The nanobody covered a helical face of a Streptococcus bacteriocin immunity protein, along with the loops that border it. The surface mixed exposed leucine, isoleucine and aromatic side chains with small glycines and a scattering of charged residues. Every structure described here was predicted, and every change in binding was a model's judgment of those structures, not a measurement.

Target sequence: MTEKEFTEELVDIILSDISMEERNIIIEAKNNIENNEFFYKIIFNLKLRLGFLGIKGKLSPVTSEFYAKLLHDFPGREWGVPIRKLPKDNK

Starting nanobody: QVQLQESGGGLVQAGGSLRLSCAASGRTDNVFMMGWYRQAPGKERELVATIFLNGVTFYADSVRGRFTIARDNAKNTVYLQMNSLNPEDTAVYYCNAVRLDLEEIVIDYYWGQGTQVTVSS

Predicted complex (target, then binder):
Amino acid sequence: MTEKEFTEELVDIILSDISMEERNIIIEAKNNIENNEFFYKIIFNLKLRLGFLGIKGKLSPVTSEFYAKLLHDFPGREWGVPIRKLPKDNK
Amino acid sequence: QVQLQESGGGLVQAGGSLRLSCAASGRTDNVFMMGWYRQAPGKERELVATIFLNGVTFYADSVRGRFTIARDNAKNTVYLQMNSLNPEDTAVYYCNAVRLDLEEIVIDYYWGQGTQVTVSS
Repeated sequence: MTEKEFTEELVDIILSDISMEERNIIIEAKNNIENNEFFYKIIFNLKLRLGFLGIKGKLSPVTSEFYAKLLHDFPGREWGVPIRKLPKDNK
Repeated sequence: QVQLQESGGGLVQAGGSLRLSCAASGRTDNVFMMGWYRQAPGKERELVATIFLNGVTFYADSVRGRFTIARDNAKNTVYLQMNSLNPEDTAVYYCNAVRLDLEEIVIDYYWGQGTQVTVSS
């Protein structure tokens, strides 16, 4: 999946019938991509912020589908280990 | 921290039905998504169906209309009703749970050991 393809999916979600809380999370992710933030950080923040909505039962159908795909496509290494704040992280 | 136990797999004729069950135990607080994956020999594990805490569901295109996921909140158990089975549905089916760990501020994934589904032609 390319960064362009991921960004296009984010735009589709932003334009969908979702809550303002969900929309703000997705808009921030899109802005971070456009500002060249490391992709793994963008994915980590998406998983976490949408996860907080998930435990509150606040994910709309569109965002839930995206979240399921996000978790499947990017399982990551966040299991029980906080994200490192290393100055030499070149991703 | 979360244990998942699958059951209900087996051998079935094409066109038949099976119902898989997955019981979650342990630290099930903040489990907000459960679902099923499957893996056929020589293939990658693929997402089949998920259900969220609020009841929203998602299905892979290959199973939409034939499979139904449901959750029994009182028992921390999810079910996968599989109808109109065909040989291409033959795989090991894995239960999955996703939990937000509020102490470490991470998303944790949990997997069962899998249950075999074999569909004969």

Residues are numbered sequentially along each chain, not by an antibody scheme. All mutations were in the binder, and each round was compared with the parent, the best design up to that point.

Round 1 paired Phe58Tyr in CDR2 with Tyr109Asp in CDR3, and the predicted stability of the complex was essentially unchanged. Tyr58 still lay against target Glu65 and Lys69 but left Ala68. Asp109 gave up the tyrosine's hydrogen bonds to target Lys47 and the Leu71 backbone, and its packing on Leu71 and Pro75. New salt bridges from binder Glu104 and Asp108 to target Arg77 may have offset those losses. The starting design remained the parent.

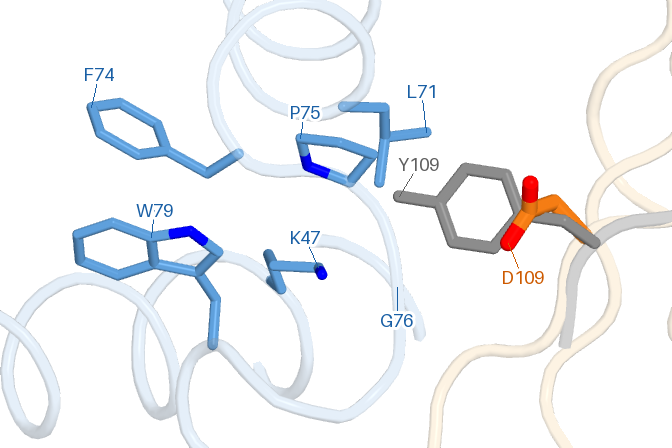
Tyr109Asp near target Lys47, Leu71 and Pro75, with the old side chain in gray, the new one in orange and target residues in blue. The close-ups each come from a single predicted structure, whose polar contacts are dashed; the description keeps to bonds found in a majority of the models.

In round 2, Asn30Lys/Leu53Asn/Ile105Ala, one mutation in each CDR, was predicted to destabilize the complex greatly and was dropped. Binder Asn30 and Leu53 had both rested on target Ile55; Lys30 found no lasting partner, and Asn53 only grazed the surface. Ala105 scarcely reached target Leu48, which the isoleucine had covered. Thinner cover over these hydrophobic residues was a likely cause, though no single mutation could be blamed.

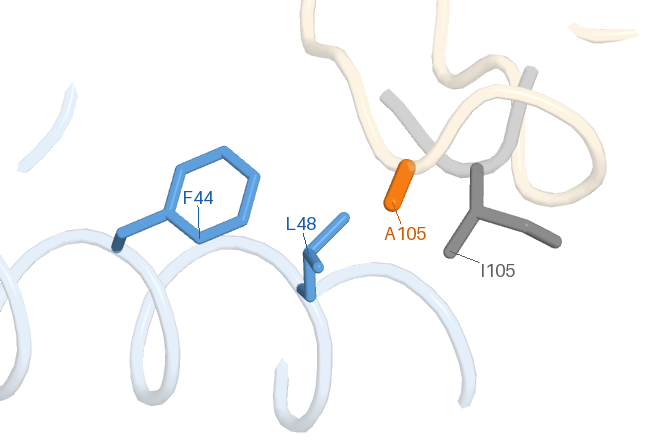
Ile105Ala beside target Phe44 and Leu48.

Asn30Gly/Asn54Met, in round 3, brought a large predicted destabilization and was discarded. Gly30 all but lost target Ile55. In CDR2, Asn54 had hydrogen-bonded to the backbone of target Gly57 and Leu59, whereas methionine merely leaned on Gly57, and the binder shifted its pose. An amide can satisfy exposed loop backbone in a way that methionine cannot, which may account for part of the loss.

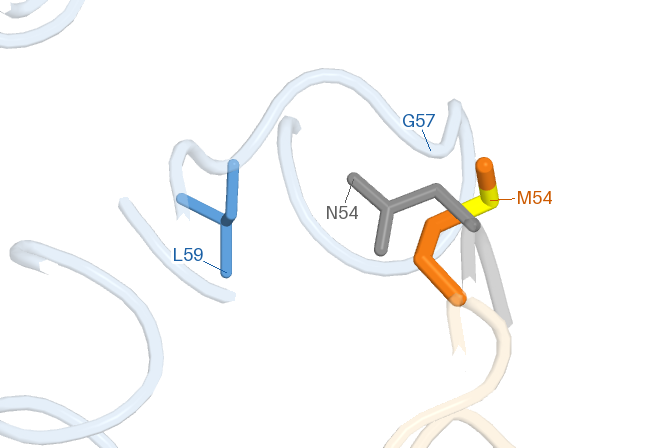
Asn54Met beside target Gly57 and Leu59.

Round 4 tested Phe32Tyr in CDR1, which was predicted neither to stabilize nor to destabilize the complex. Like the phenylalanine, Tyr32 lay across target Gly51, Gly54, Ile55 and Tyr67, where the glycines left room for a flat ring. Its hydroxyl added a hydrogen bond to target Tyr67 and the pose moved, with no net benefit. Phe32 stayed.

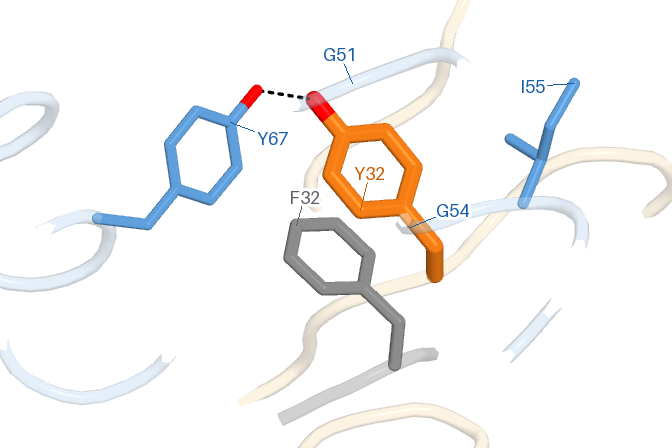
Phe32Tyr against target Gly51, Gly54, Ile55 and Tyr67.

With Phe32Tyr/Ile107Asp in round 5, the model predicted a strongly destabilized complex, and the pair was rejected. Tyr32 made the same contacts as before. In CDR3, Asp107 replaced packing on target Lys47 with a salt bridge to it and gained a backbone hydrogen bond to target Arg77, while binder Met33 lost target Ala68. Since Phe32Tyr alone had been neutral, the aspartate was the likely culprit, perhaps because its salt bridge did not repay the cost of taking a charge out of water.

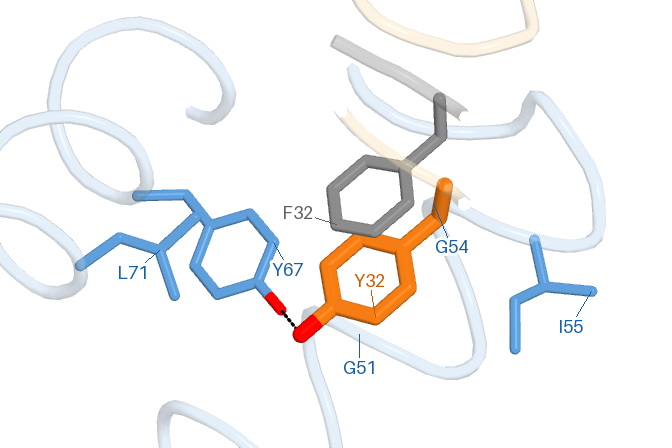
Phe32Tyr with target Gly51, Gly54, Ile55, Tyr67 and Leu71.

Round 6 made the single CDR1 mutation Asn30Asp, which was predicted to destabilize the complex and was not kept. The asparagine had packed against target Ile55, but the aspartate hardly met it. The two are nearly the same size, so the penalty plausibly came from placing a charge beside a hydrophobic side chain.

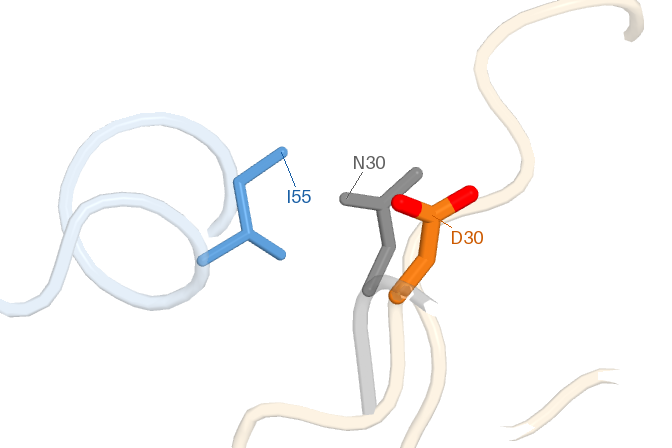
Asn30Asp near target Ile55, with the old binder laid onto the new pose.

Val98Lys/Leu100Ile/Leu102Ile, all in CDR3, was predicted in round 7 to destabilize the complex severely. In the parent, Val98 touched target Leu71, Leu100 covered target Phe52 and Ile55, and Leu102 also lay on that phenylalanine. The variant could not be placed reliably, so its contacts were unknown, and it was set aside. A charge facing target Leu71, or altered branching at the two leucines, could have spoiled the fit.

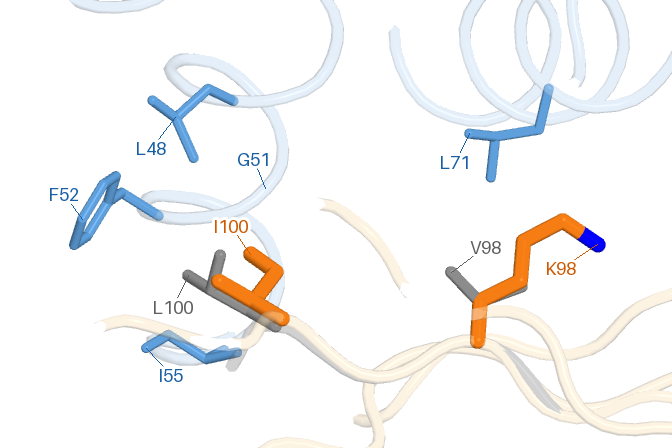
Leu100Ile and Val98Lys near target Phe52, Ile55 and Leu71, with the variant laid onto the earlier design's pose.

Round 8 introduced Val98Ile/Ile105Leu, also in CDR3, and the pair was predicted to stabilize the complex. Ile98 kept the valine's contact with target Leu71. Leu105 stayed on target Leu48 and additionally reached target Phe52, although binder Val56 lost target Ser64 and binder Phe58 lost target Lys69. Fuller cover of the hydrophobic patch was the simplest explanation, but the mutations were not tested apart. This design became the parent.

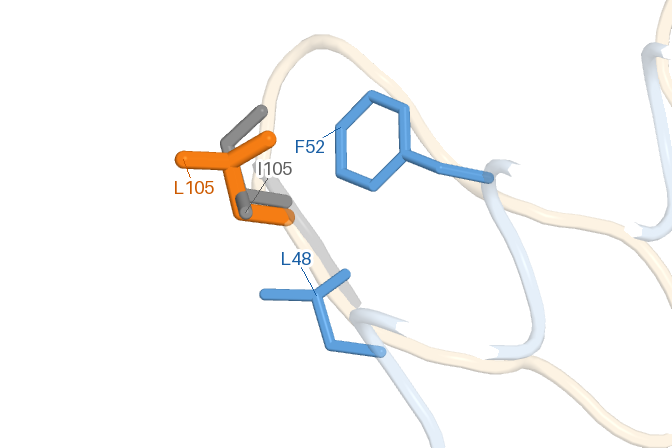
Ile105Leu beside target Leu48 and Phe52, with the old binder laid onto the new pose.

For Leu100Ile/Leu102Tyr in round 9, the prediction was a sharp destabilization, and the parent stood. Both CDR3 leucines had been packed against target Phe52 and Ile55, and their replacements left the model without a trustworthy pose. Leu100Ile was shared with round 7, which cast suspicion on it, though the bulkier Tyr102 might also have fitted poorly.

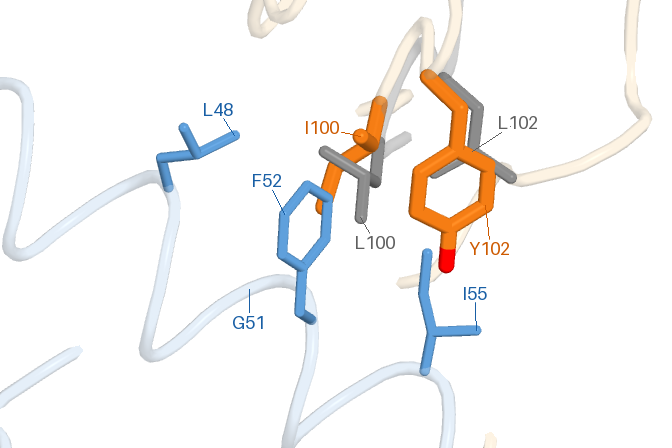
Leu100Ile and Leu102Tyr with target Leu48, Gly51, Phe52 and Ile55.

Round 10, Val56Gly in CDR2, left predicted stability about where it was. The valine's contact with target Pro61 vanished, as did the hydrogen bond from binder Asn54 to target Gly57. Meanwhile, framework Tyr37 and Leu47 engaged target His72, and binder Phe52 reached target Ala68. Either these gains compensated or the valine had contributed little. The glycine was not carried forward.

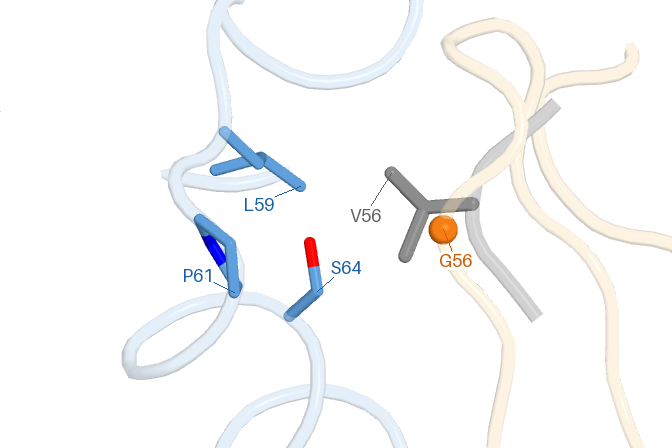
Val56Gly near target Leu59, Pro61 and Ser64.

Asn30Thr/Leu53Ile/Leu100Thr followed in round 11 and was predicted to destabilize the complex heavily, so it was abandoned. All three original residues, one from each CDR, had converged on target Ile55, and the variant had no dependable placement. Each replacement branched at the beta carbon, close to the backbone. Every such substitution at binder position 100 had coincided with an uncertain pose, though always alongside other mutations.

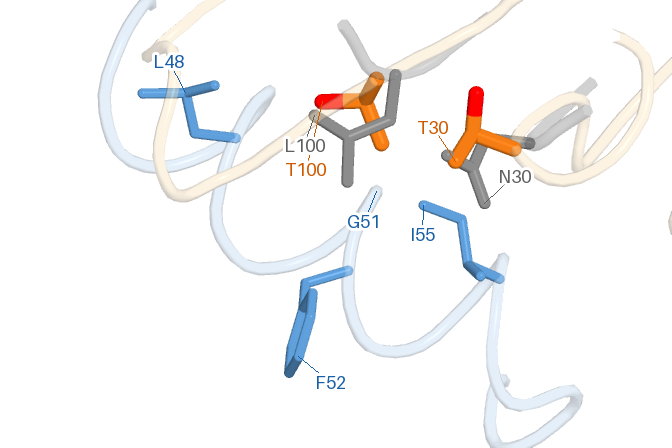
Leu100Thr and Asn30Thr with target Leu48, Gly51, Phe52 and Ile55.

In round 12, Tyr109Lys in CDR3 was predicted to stabilize the complex. The lysine kept the hydrogen bond to the backbone of target Leu71 but gave up the tyrosine's contacts with target Lys47 and Pro75. It instead packed on target Glu78, and its main chain paired with that of target Arg77 and Trp79. Binder Asp101 and Glu104 also formed salt bridges to target Arg77. The flexible, positive side chain apparently let this target loop settle along CDR3, and the variant became the parent.

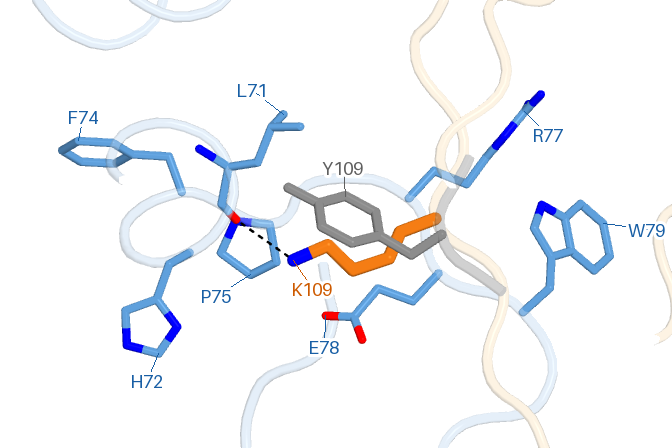
Tyr109Lys among target Leu71, Pro75, Arg77, Glu78 and Trp79.

Round 13 combined Val56Asn/Ile98Val/Lys109Arg, for a further predicted stabilization. Asn56 kept the valine's packing on target Pro61 and Ser64 while hydrogen-bonding to Ser64 and the backbone of Leu59 and Ser60. Arg109 preserved the lysine's hydrogen bonds, added packing on target Leu71 and Pro75, and formed a salt bridge with Glu78, which framework Trp111 now touched too. The restored Val98 still met target Leu71, suggesting that the isoleucine had been dispensable. Credit could not be divided, and all three mutations passed into the new parent.

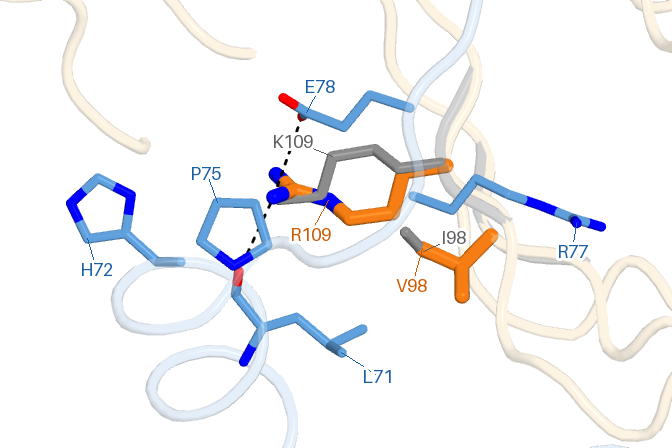
Lys109Arg and Ile98Val with target Leu71, Pro75, Arg77 and Glu78.

A predicted destabilization followed Ile107Glu in round 14, so the CDR3 isoleucine stayed. Glu107 still packed on target Lys47 and added contacts with Leu71, Tyr67 and the Arg77 backbone. However, binder Phe32 lost target Gly51, Arg109 lost its packing on target Leu71, and Trp111 lost target Glu78. As in round 5, an acid here made new polar contacts yet seemed to disturb the surrounding packing.

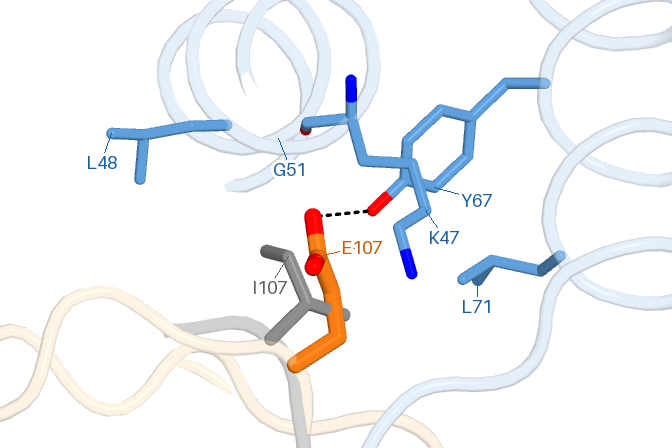
Ile107Glu among target Lys47, Tyr67 and Leu71.

Round 15 tried Phe32Leu/Leu102Val/Arg109Tyr, which was predicted to destabilize the complex and went no further. Leu32 and Val102 retained their predecessors' partners with smaller side chains. Tyr109 recovered its hydrogen bond to target Lys47 but lost the Glu78 salt bridge and the main-chain pairing with Arg77 and Trp79. The salt bridges from binder Asp101 and Glu104 to target Arg77 also disappeared. This mirrored round 12 and pointed to position 109, without clearing the other mutations.

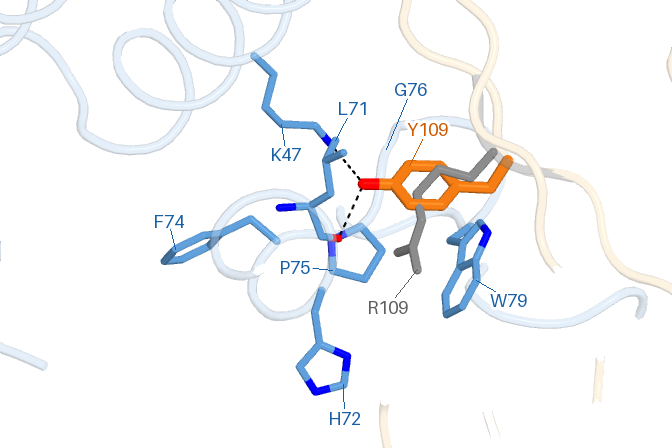
Arg109Tyr among target Lys47, Leu71, Pro75 and Trp79.

Leu53Asn/Phe58Asn, both in CDR2, made no appreciable difference to predicted stability in round 16 and was not adopted. Asn53 exchanged packing on target Ile55 for hydrogen bonds to the backbone of Gly54 and Ile55. Asn58 kept target Glu65 but not Lys69, and binder Asn56 lost its bond to target Ser60. Both positions appeared to tolerate a polar residue, hinting that Leu53Asn had not been the main problem in round 2.

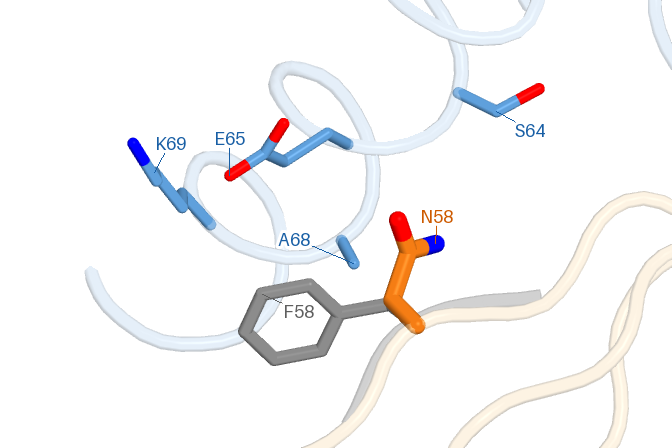
Phe58Asn near target Glu65 and Lys69.

In round 17, the complex was predicted to be about equally stable with Tyr110Phe, at the end of CDR3. Either ring packed on target Trp79, so the hydroxyl seemed to add little. The parent kept its tyrosine.

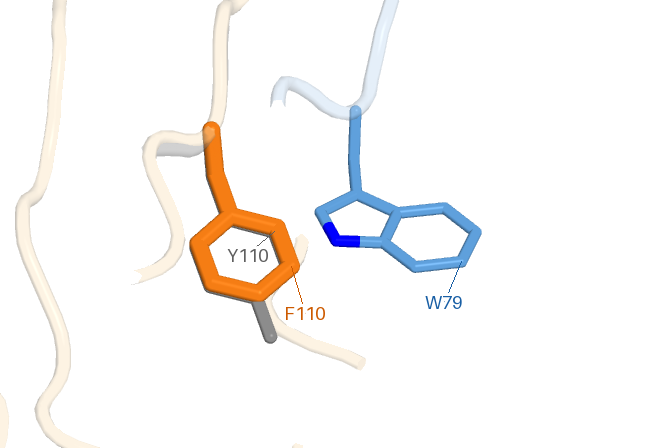
Tyr110Phe against target Trp79.

Round 18 made Phe32Asn/Phe52Tyr, in CDR1 and CDR2, and was predicted to destabilize the complex substantially. Asn32 hydrogen-bonded to target Tyr67 and the Gly51 backbone but offered no ring to cover the glycines. Binder Phe52 had packed on target Leu59, Ser64 and Tyr67; the tyrosine kept only Ser64, bonding to its backbone. Binder Asn56 also lost some contacts. The new hydrogen bonds probably could not replace the lost nonpolar packing, and the pair was rejected.

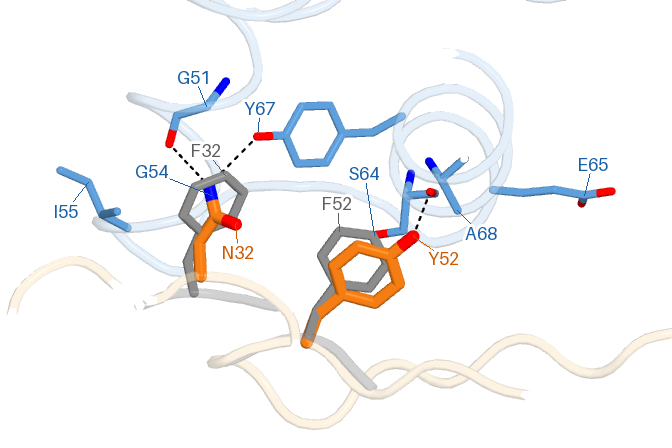
Phe32Asn and Phe52Tyr with target Gly51, Gly54, Ile55, Ser64 and Tyr67.

The best design overall came from round 13 and differed from the start by Val56Asn/Ile105Leu/Tyr109Arg. Its interface was modelled with confidence, and the complex was predicted to be far more stable than the starting one.

Final nanobody: QVQLQESGGGLVQAGGSLRLSCAASGRTDNVFMMGWYRQAPGKERELVATIFLNGNTFYADSVRGRFTIARDNAKNTVYLQMNSLNPEDTAVYYCNAVRLDLEELVIDRYWGQGTQVTVSS

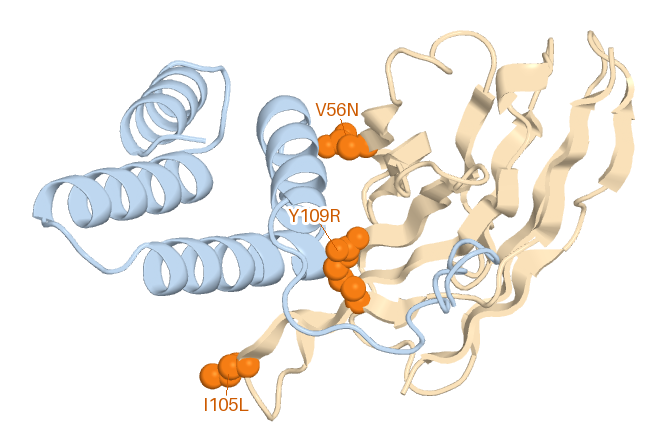
The whole final complex, with the target in pale blue, the binder in pale orange and the side chains that differ from the start as orange spheres.

Taken together, the predictions favored close nonpolar cover of the target's helical patch at Leu48, Phe52 and Ile55, supplied by leucines at binder positions 100, 102 and 105, with Asn30 alongside. They favored an aromatic ring at binder position 32 over the target's glycines, phenylalanine at binder position 52 against target Leu59 and Tyr67, and hydrophobic residues at binder positions 98 and 107.

Polar side chains were favored at the bordering loops. Binder Asn54 and Asn56 bonded to the target backbone from Gly57 to Ser60. A long, positive residue at binder position 109 suited the target's Arg77 to Trp79 stretch, supported by binder Asp101, Glu104 and Asp108 around Arg77 and by rings at binder positions 110 and 111. Binder positions 53 and 58 looked more forgiving.

The predictions argued against acids at binder positions 30 and 107 and, less certainly, against beta-branching at 100, lysine at 98 and alanine at 105. They also disfavored giving up hydrophobic packing on the helices merely to add a hydrogen bond or salt bridge.